Interviewer: The target is the antibiotic biosynthesis monooxygenase from Dysgonomonas: MDSGKVESTVVLKCKADKIEQFKIAVSQLVHETVKEPGCEIFKIFQNKAQPDEFILWEIFKDEASLDLHMKSEYTQECFSLGLFEVVSATHHTEVI

The starting nanobody, numbered sequentially along its chain, is: DVQLVESGGGLVQPGGSLRLSCAASGFTFSDYYMSWFRQAPGKEREFIGAISGSGDSTYYADSEKGRFTISRDNSKNTLYLQMNSLRPEDTAVYYCAAVVRYYSDGNPPSLYWGQGTLVTVSS

This is the structural model for those sequences.
């Protein structure tokens, strides 16, 4: 049975002149998010071939946990500053 | 559904002032940061600033230089942008935005945008 987890891979694109500011902002975001009881995975990777592209892999225990994350001050601050755009998102489950 | 509707744009002379409004619905307005952006012809969308849900914290792009003030009235679900000392370079479509994700829909975090309101600064 699906445990009700919310698992996503999100592709983010930032402007080339904002890459360093983006890295600082997302470092703080990751630092706070991994403390959340409902957060199982929250990792952000940079595409080596396209340094302005980033990949977020996130797993939350349920939709309520994701909602709390989205309403948090640090998440709202990070996403509201216009540093990046969401290019795509894929909701998924583990195959094995 | 989340809706953001900007208004108050128009033609203004250099040195003039204009106040833009953004009416919000479809979410608990006071829970969310709101942002203003603009897009000049032929340019990418540019961040102007953001304001916290309570209105207690504001951020402005470094290039803004203190001519613009963001405020909100949570009793009216309305976001404002006061623009002073307007210059021809401020000519753009102005957008409000919010980062909103609802229960059950599973959407990733992204900015929801209004339709925009045109500001033209010309003598």
């Amino acid at each position: 049975m699906d445990s009700g987890k919310v698992e996503s891979t999100v592709v983010l694109k930032c402007k080339a002149d904002k890459i360093e500011q983006f890295k600082i902002a997302v470092s703080q975001l990751v630092h706070e998010t991994v403390k959340e009881p409902g957060c199982e995975i929250f990792k952000i990777f940079q595409n080596k071939a396209q340094p302005d592209e980033f990949i977020l892999w996130e797993i939350f225990k349920d939709e309520a946990s994701l909602d709390l994350h989205m309403k948090s001050e640090y998440t709202q601050e990070c996403f509201s500053l216009g540093l990046f755009e969401v290019v795509s998102a894929t909701h998924h489950t583990e195959v094995i | 559904d989340v809706q953001l509707v900007e208004s108050g744009g128009g033609l203004v002379q250099p040195g003039g002032s204009l106040r833009l409004s953004c009416a919000a619905s479809g979410f608990t307005f006071s829970d969310y940061y709101m942002s203003w952006f603009r897009q000049a012809p032929g340019k990418e969308r540019e961040f102007i600033g953001a304001i916290s849900g309570s209105g207690d914290s504001t951020y402005y792009a470094d290039s803004e230089k203190g001519r613009f003030t963001i405020s909100r009235d949570n009793s009216k679900n309305t976001l404002y942008l006061q623009m002073n000392s307007l210059r021809p370079e401020d000519t753009a479509v102005y957008y409000c935005a919010a980062v909103v994700r609802y229960y059950s829909d599973g959407n990733p975090p992204s900015l929801y945008w209004g339709q925009g309101t045109l500001v033209t600064v010309s003598s």

Designer: All structures and binding changes here are computed by a model, not measured.

Interviewer: What does Y103F do in the binder's CDR3?

Designer: Predicted binding is essentially unchanged, so the start remains the incumbent. Tyr103 hydrogen-bonds to the target's Asp67. Phenylalanine lacks the hydroxyl and rests against target Glu63 and Leu66 instead, which may compensate.

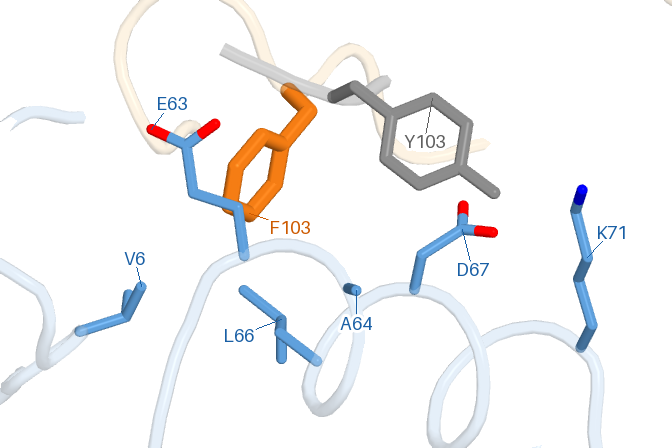
Y103F near target Glu63, Leu66 and Asp67, with the old side chain gray, the new one orange and target residues blue. Only one of the repeated predictions is pictured each time, with dashes for its possible hydrogen bonds; the text counts only contacts that most of the models share.

Interviewer: And Y32G, in CDR1?

Designer: The modelled interaction gets weaker. Tyr32 lies against the target's Lys71 and Gln76, and glycine has no side chain to cover them. The variant cannot be placed reliably, so that explanation is an inference.

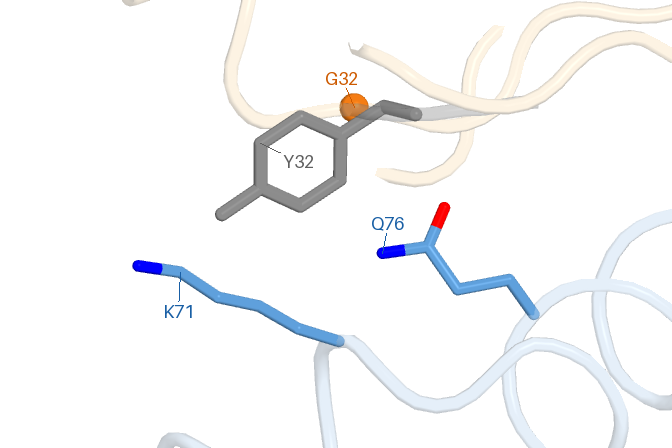
Y32G beside target Lys71 and Gln76.

Interviewer: What about S52F/V99Q/P109V/L111Y, across CDR2 and CDR3?

Designer: Predicted binding is greatly reduced, and no dependable pose emerges. In the incumbent, Val99 and Pro109 both meet the target's Phe79. Disturbing that hydrophobic contact may hurt, but no single swap can be blamed.

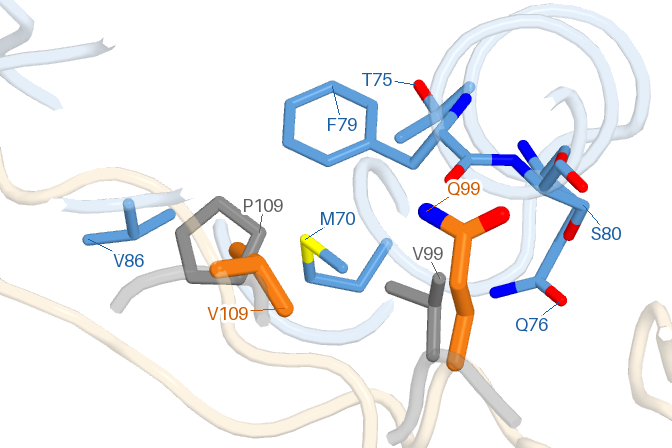
P109V and V99Q laid onto the incumbent's pose, near target Met70, Gln76 and Phe79.

Interviewer: How does Y59W/N107H/P109L fare?

Designer: Predicted binding stays about level, and the incumbent stands. In CDR2, Trp59 still touches target Glu77 but lacks tyrosine's hydrogen bond to it. Leu109 gives up proline's contacts with target Met70 and Phe79, while position 107 remains unengaged. The contacts don't explain why these losses cost so little.

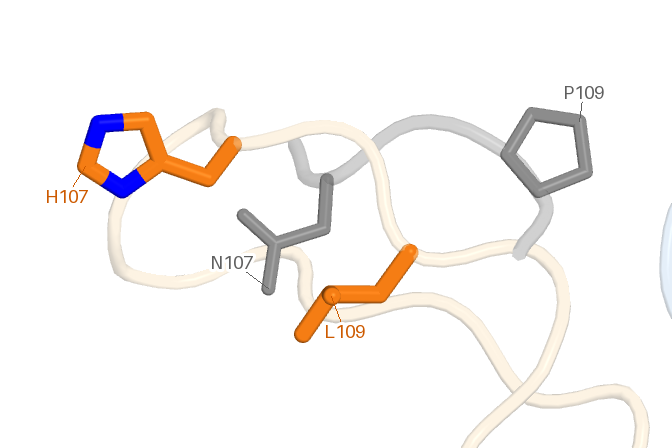
P109L and N107H, with the old binder laid onto the new pose and no target residue close enough to draw.

Interviewer: And Y33L/Y103E/S104Y?

Designer: This design is predicted to diminish binding sharply. Tyr33 normally spreads over the target's helical Glu73, Gln76, Glu77 and Ser80, which leucine probably covers less well. Glu103 might also repel target Asp67, though there is no trustworthy pose to check.

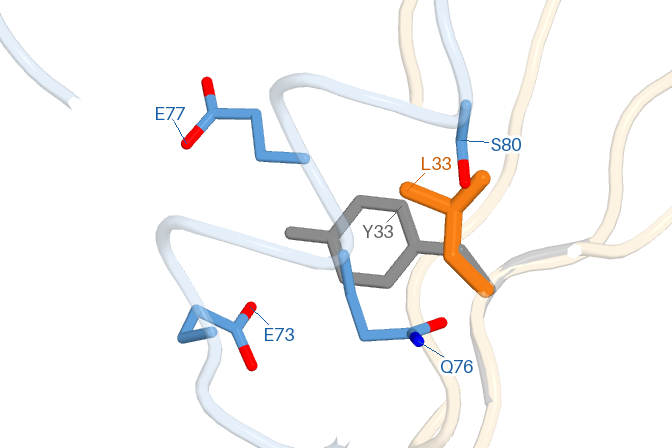
Y33L laid onto the incumbent's pose, with target Glu73, Gln76, Glu77 and Ser80.

Interviewer: What comes of Y103V/S104D/L111F, all in CDR3?

Designer: The modelled interaction gets stronger, making this the incumbent. Where Leu111 only grazes target Phe79, Phe111 leans on Val86 in a target strand. Neither Val103 nor Asp104 makes a lasting contact, but the binder's Asp31 gains a salt bridge to target Lys71. The benefit may be partly indirect, and it belongs to the swaps as a set.

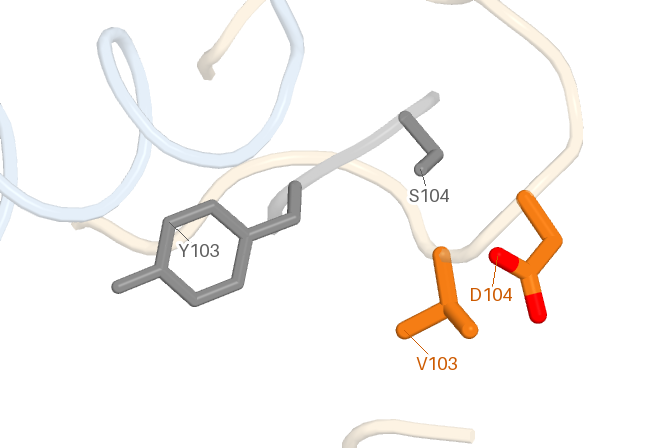
Y103V and S104D, with the old binder laid onto the new pose and no target residue in drawing range.

Interviewer: On that background, what does Y59R do?

Designer: Predicted binding falls steeply. Arginine trades the hydrogen bond to target Glu77 for a salt bridge and still touches Leu81. However, the binder's Phe47 and Phe111 lose target Gly82 and Val86 respectively, so the charge pair apparently cannot repay the lost packing.

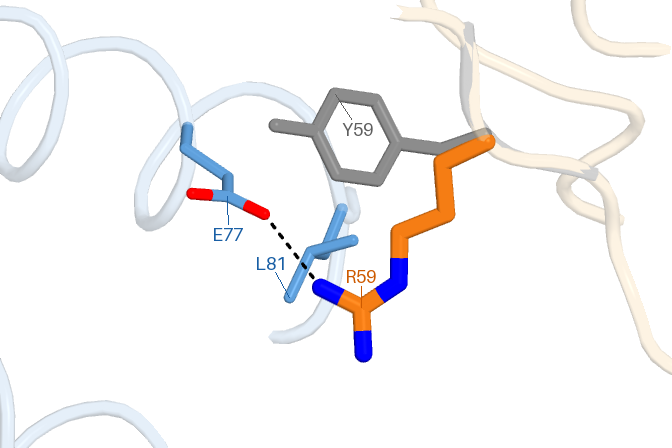
Y59R by target Glu77 and Leu81, with the old binder laid onto the new pose.

Interviewer: And S35I/V99T/R101F?

Designer: The modelled interaction gets much weaker, with no reliable pose. Isoleucine cannot reproduce Ser35's hydrogen bond to the backbone of target Ser80, threonine brings polarity toward target Phe79, and phenylalanine cannot keep Arg101's salt bridge to target Glu63. Any of these could contribute.

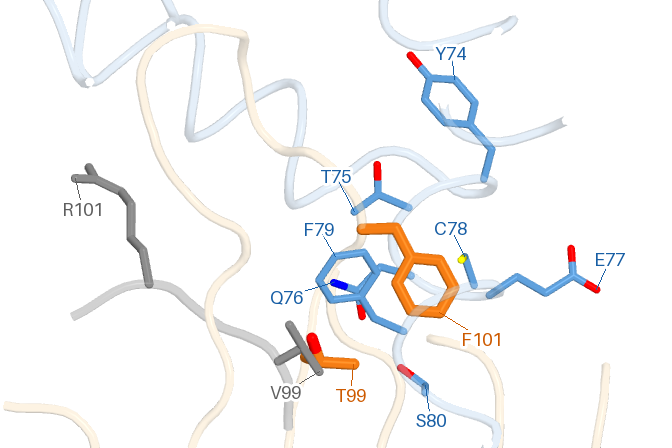
R101F and V99T laid onto the incumbent's pose, near target Gln76, Phe79 and Ser80.

Interviewer: What happens with V100P?

Designer: It is predicted to diminish binding greatly. Val100 has no stable contact, and proline only brushes target Met70. The pose shifts, and CDR1 loses contacts with target Lys71 and Glu73. Proline restricts the backbone, perhaps in a way that suits this version of CDR3 poorly.

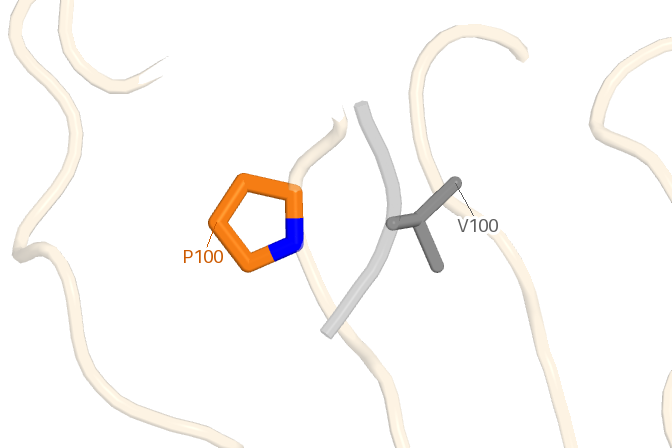
V100P, with no target residue near enough to draw.

Interviewer: How about Y32D?

Designer: Predicted binding is heavily reduced, and the pose is uncertain. Aspartate could in principle pair with target Lys71, but it removes the ring lying against Lys71 and Gln76. Taken with the glycine result, this suggests that the ring's surface matters.

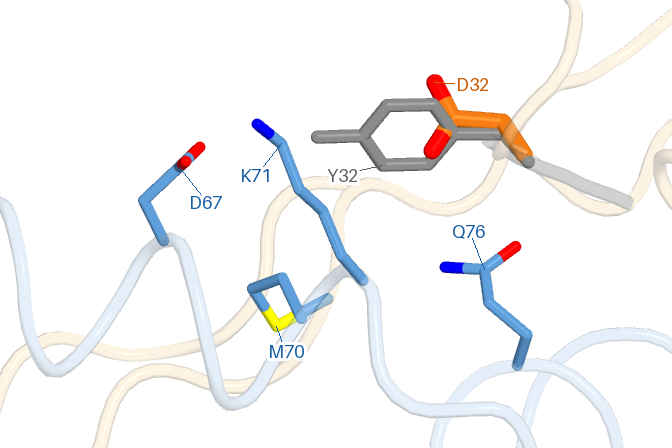
Y32D laid onto the incumbent's pose, near target Lys71 and Gln76.

Interviewer: And Y33A/Y59N/G106I?

Designer: The modelled interaction gets far weaker, and the binder cannot be placed with confidence. Both tyrosines that meet target Glu77 shrink, probably uncovering that helix. Isoleucine also adds bulk where Gly106 skims target His91.

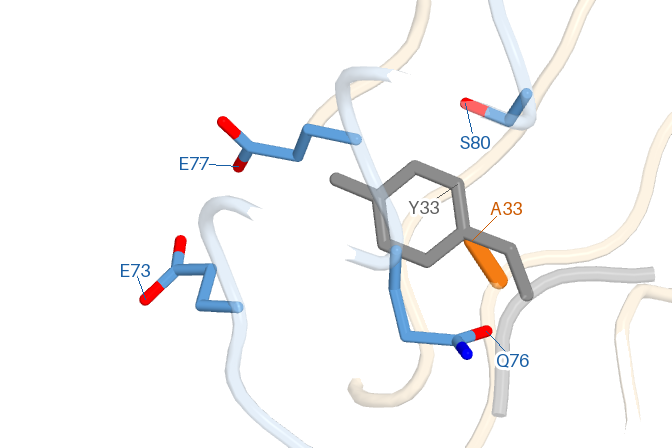
Y33A with target Glu73, Gln76, Glu77 and Ser80.

Interviewer: What does D31Q/Y33T/V99L/P108L give?

Designer: A large drop in predicted binding. Leu99 reaches target Met70, but Gln31 forfeits the salt bridge to target Lys71, and Thr33 leaves Glu73, Glu77 and Ser80. In the shifted pose, the binder's Ser35 and Tyr59 lose their hydrogen bonds too, so the damage seems to spread beyond the swaps.

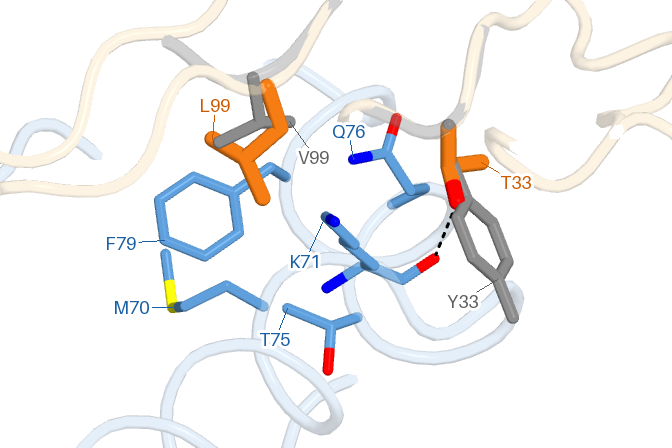
Y33T and V99L near target Met70, Lys71, Gln76 and Phe79, with the old binder laid onto the new pose.

Interviewer: And D31E/Y33L/S35D/V99I?

Designer: Predicted binding is greatly reduced, with no convincing pose. Glu31 and Ile99 are conservative changes. Likelier causes are losing Tyr33's ring and replacing Ser35's hydroxyl with a carboxylate beside the backbone of target Ser80, though neither is isolated.

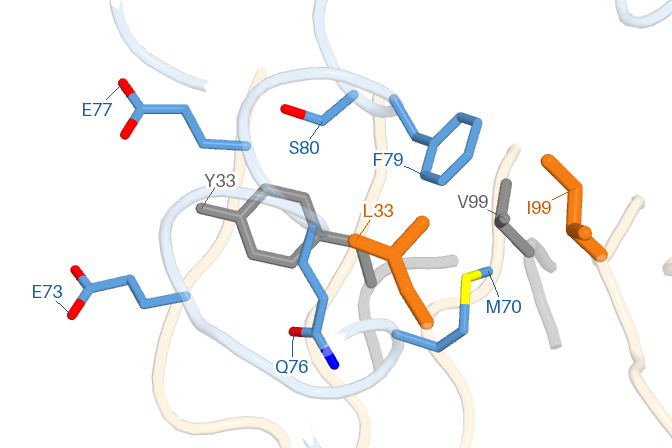
Y33L and V99I near target Glu73, Gln76, Phe79 and Ser80.

Interviewer: How does Y33V/D56G/R101T compare?

Designer: The modelled interaction gets much weaker, and its geometry is unresolved. Asp56 has no regular contact to lose. Valine is probably too short to span the target helix as Tyr33 does, and threonine lacks Arg101's charge for pairing with target Glu63.

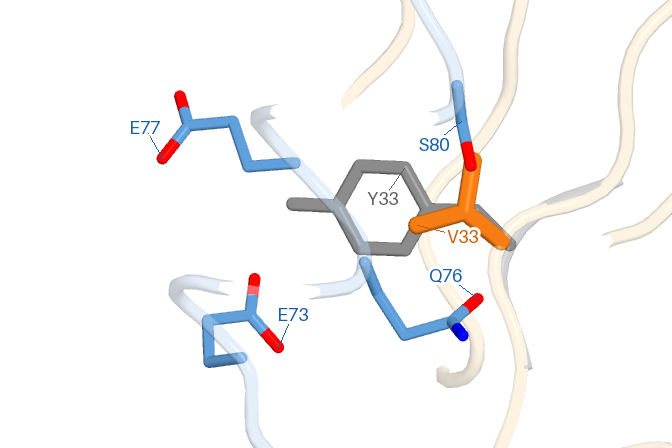
Y33V laid onto the incumbent's pose, beside target Glu73, Gln76, Glu77 and Ser80.

Interviewer: What about Y33F/S52R/Y59F/P108A?

Designer: It is predicted to diminish binding severely, even though Arg52 forms a salt bridge with target Glu73. Both phenylalanines still touch the target, but the tyrosines' hydrogen bonds to Glu73 and Glu77 vanish, as does binder Val99's backbone bond to target Gln76. The hydroxyls may matter, although the accompanying swaps cloud that reading.

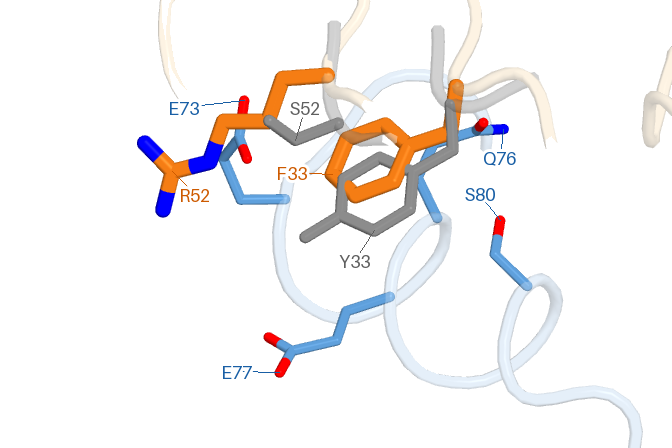
Y33F and S52R with target Glu73, Gln76, Glu77 and Ser80.

Interviewer: And S57K/V99P/V100P/V103Y?

Designer: Predicted binding is improved, and this becomes the incumbent. The pose shifts and previously idle positions engage. Lys57 forms a salt bridge with target Glu73, and Pro100 settles against target Met70 and Phe79. Tyr103 hydrogen-bonds to target Glu58 while lying against Leu66, Met70 and His91. Pro99 still touches target Gln76, without valine's backbone bond.

Since V100P alone is strongly unfavorable, the accompanying swaps presumably let the loop accommodate it.

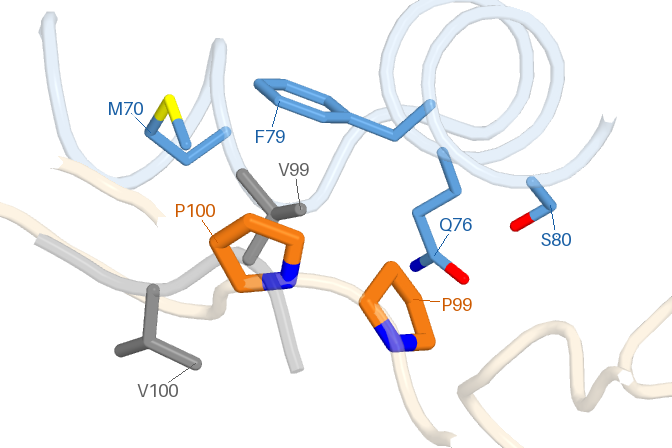
V99P and V100P with target Met70, Gln76, Phe79 and Ser80.

Interviewer: From there, what does Y33S do?

Designer: The modelled interaction gets far weaker. Serine keeps the backbone hydrogen bond to target Gln76 but loses the bond to Glu73 and all of the ring's packing along the helix. This lone swap is the clearest evidence for the value of Tyr33's side chain.

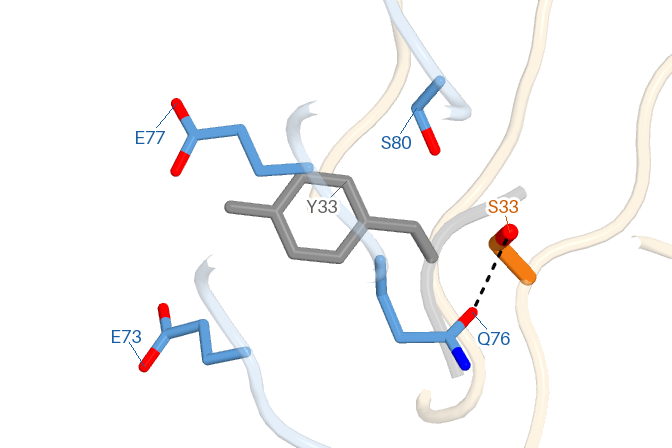
Y33S beside target Glu73, Gln76, Glu77 and Ser80.

Interviewer: And F111L?

Designer: It is predicted to boost binding, so leucine returns in the new incumbent. Either side chain contacts target Phe79. Elsewhere, binder Arg45 gains a backbone hydrogen bond to target Lys15 and binder Tyr102 meets target Lys71, while some packing at target Ser80 and Gly82 goes. The smaller residue may let the altered loop seat better.

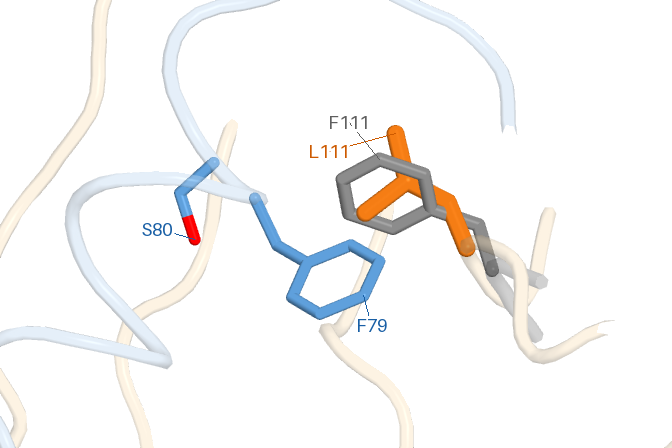
F111L with target Phe79 and Ser80.

Interviewer: What does P99A/Y103R/P109L do?

Designer: Predicted binding is reduced, so the incumbent stays. Ala99 keeps touching target Gln76, and Leu109 adds target Val10 and Met70. But Arg103 abandons tyrosine's place against target Leu66, Met70, Ala89 and His91, and the binder's Tyr102 and Pro108 lose contacts. Those losses plausibly outweigh the gains.

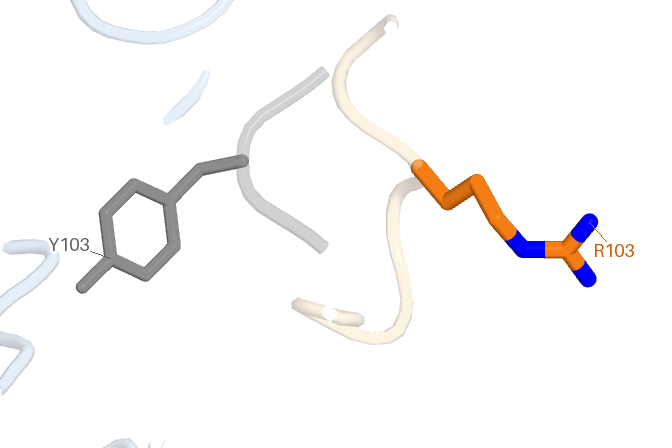
Y103R, with the old binder laid onto the new pose and no target residue close enough to show.

Interviewer: Which design ranks highest overall?

Designer: The one carrying S57K/V99P/V100P/S104D relative to the start, with far stronger predicted binding and a confidently modelled interface: DVQLVESGGGLVQPGGSLRLSCAASGFTFSDYYMSWFRQAPGKEREFIGAISGSGDKTYYADSEKGRFTISRDNSKNTLYLQMNSLRPEDTAVYYCAAPPRYYDDGNPPSLYWGQGTLVTVSS

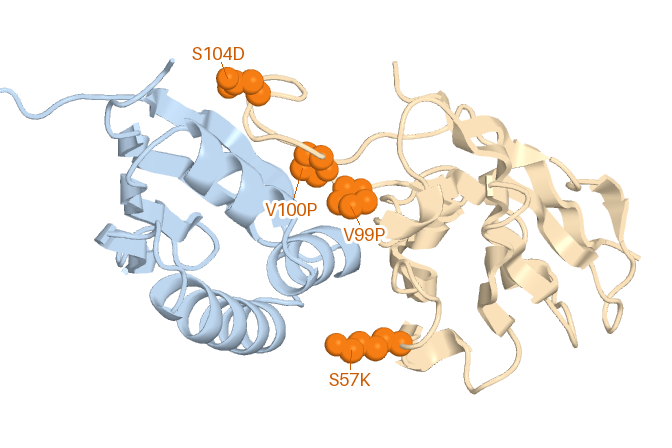
The whole final complex, target pale blue and binder pale orange, with side chains that differ from the start as orange spheres.

Interviewer: So what does this target want from a binder?

Designer: The predictions favor tyrosines against the target's helical surface from Lys71 to Leu81. On the binder, Tyr33 spans the helix, Tyr32 rests on target Gln76, and Tyr59 hydrogen-bonds to target Glu77. Around them, the best design has a small hydroxyl at 35 for the backbone of target Ser80 and a positive Lys57 for target Glu73. Framework Phe37 and Phe47 cover target Gly82 and Leu81, and framework Glu44 pairs with target Lys15.

In CDR3, they favor compact nonpolar residues over the target's Met70, Phe79 and Val86, supplied by Pro100, Pro108, Pro109 and Leu111. Tyr103 seems dispensable in the starting loop but packs broadly in the proline-rich one.

They argue against shrinking Tyr32 or Tyr33, putting arginine at 59, or introducing Pro100 alone. A new salt bridge does not ensure stronger predicted binding when packing or hydrogen bonds are lost along with it.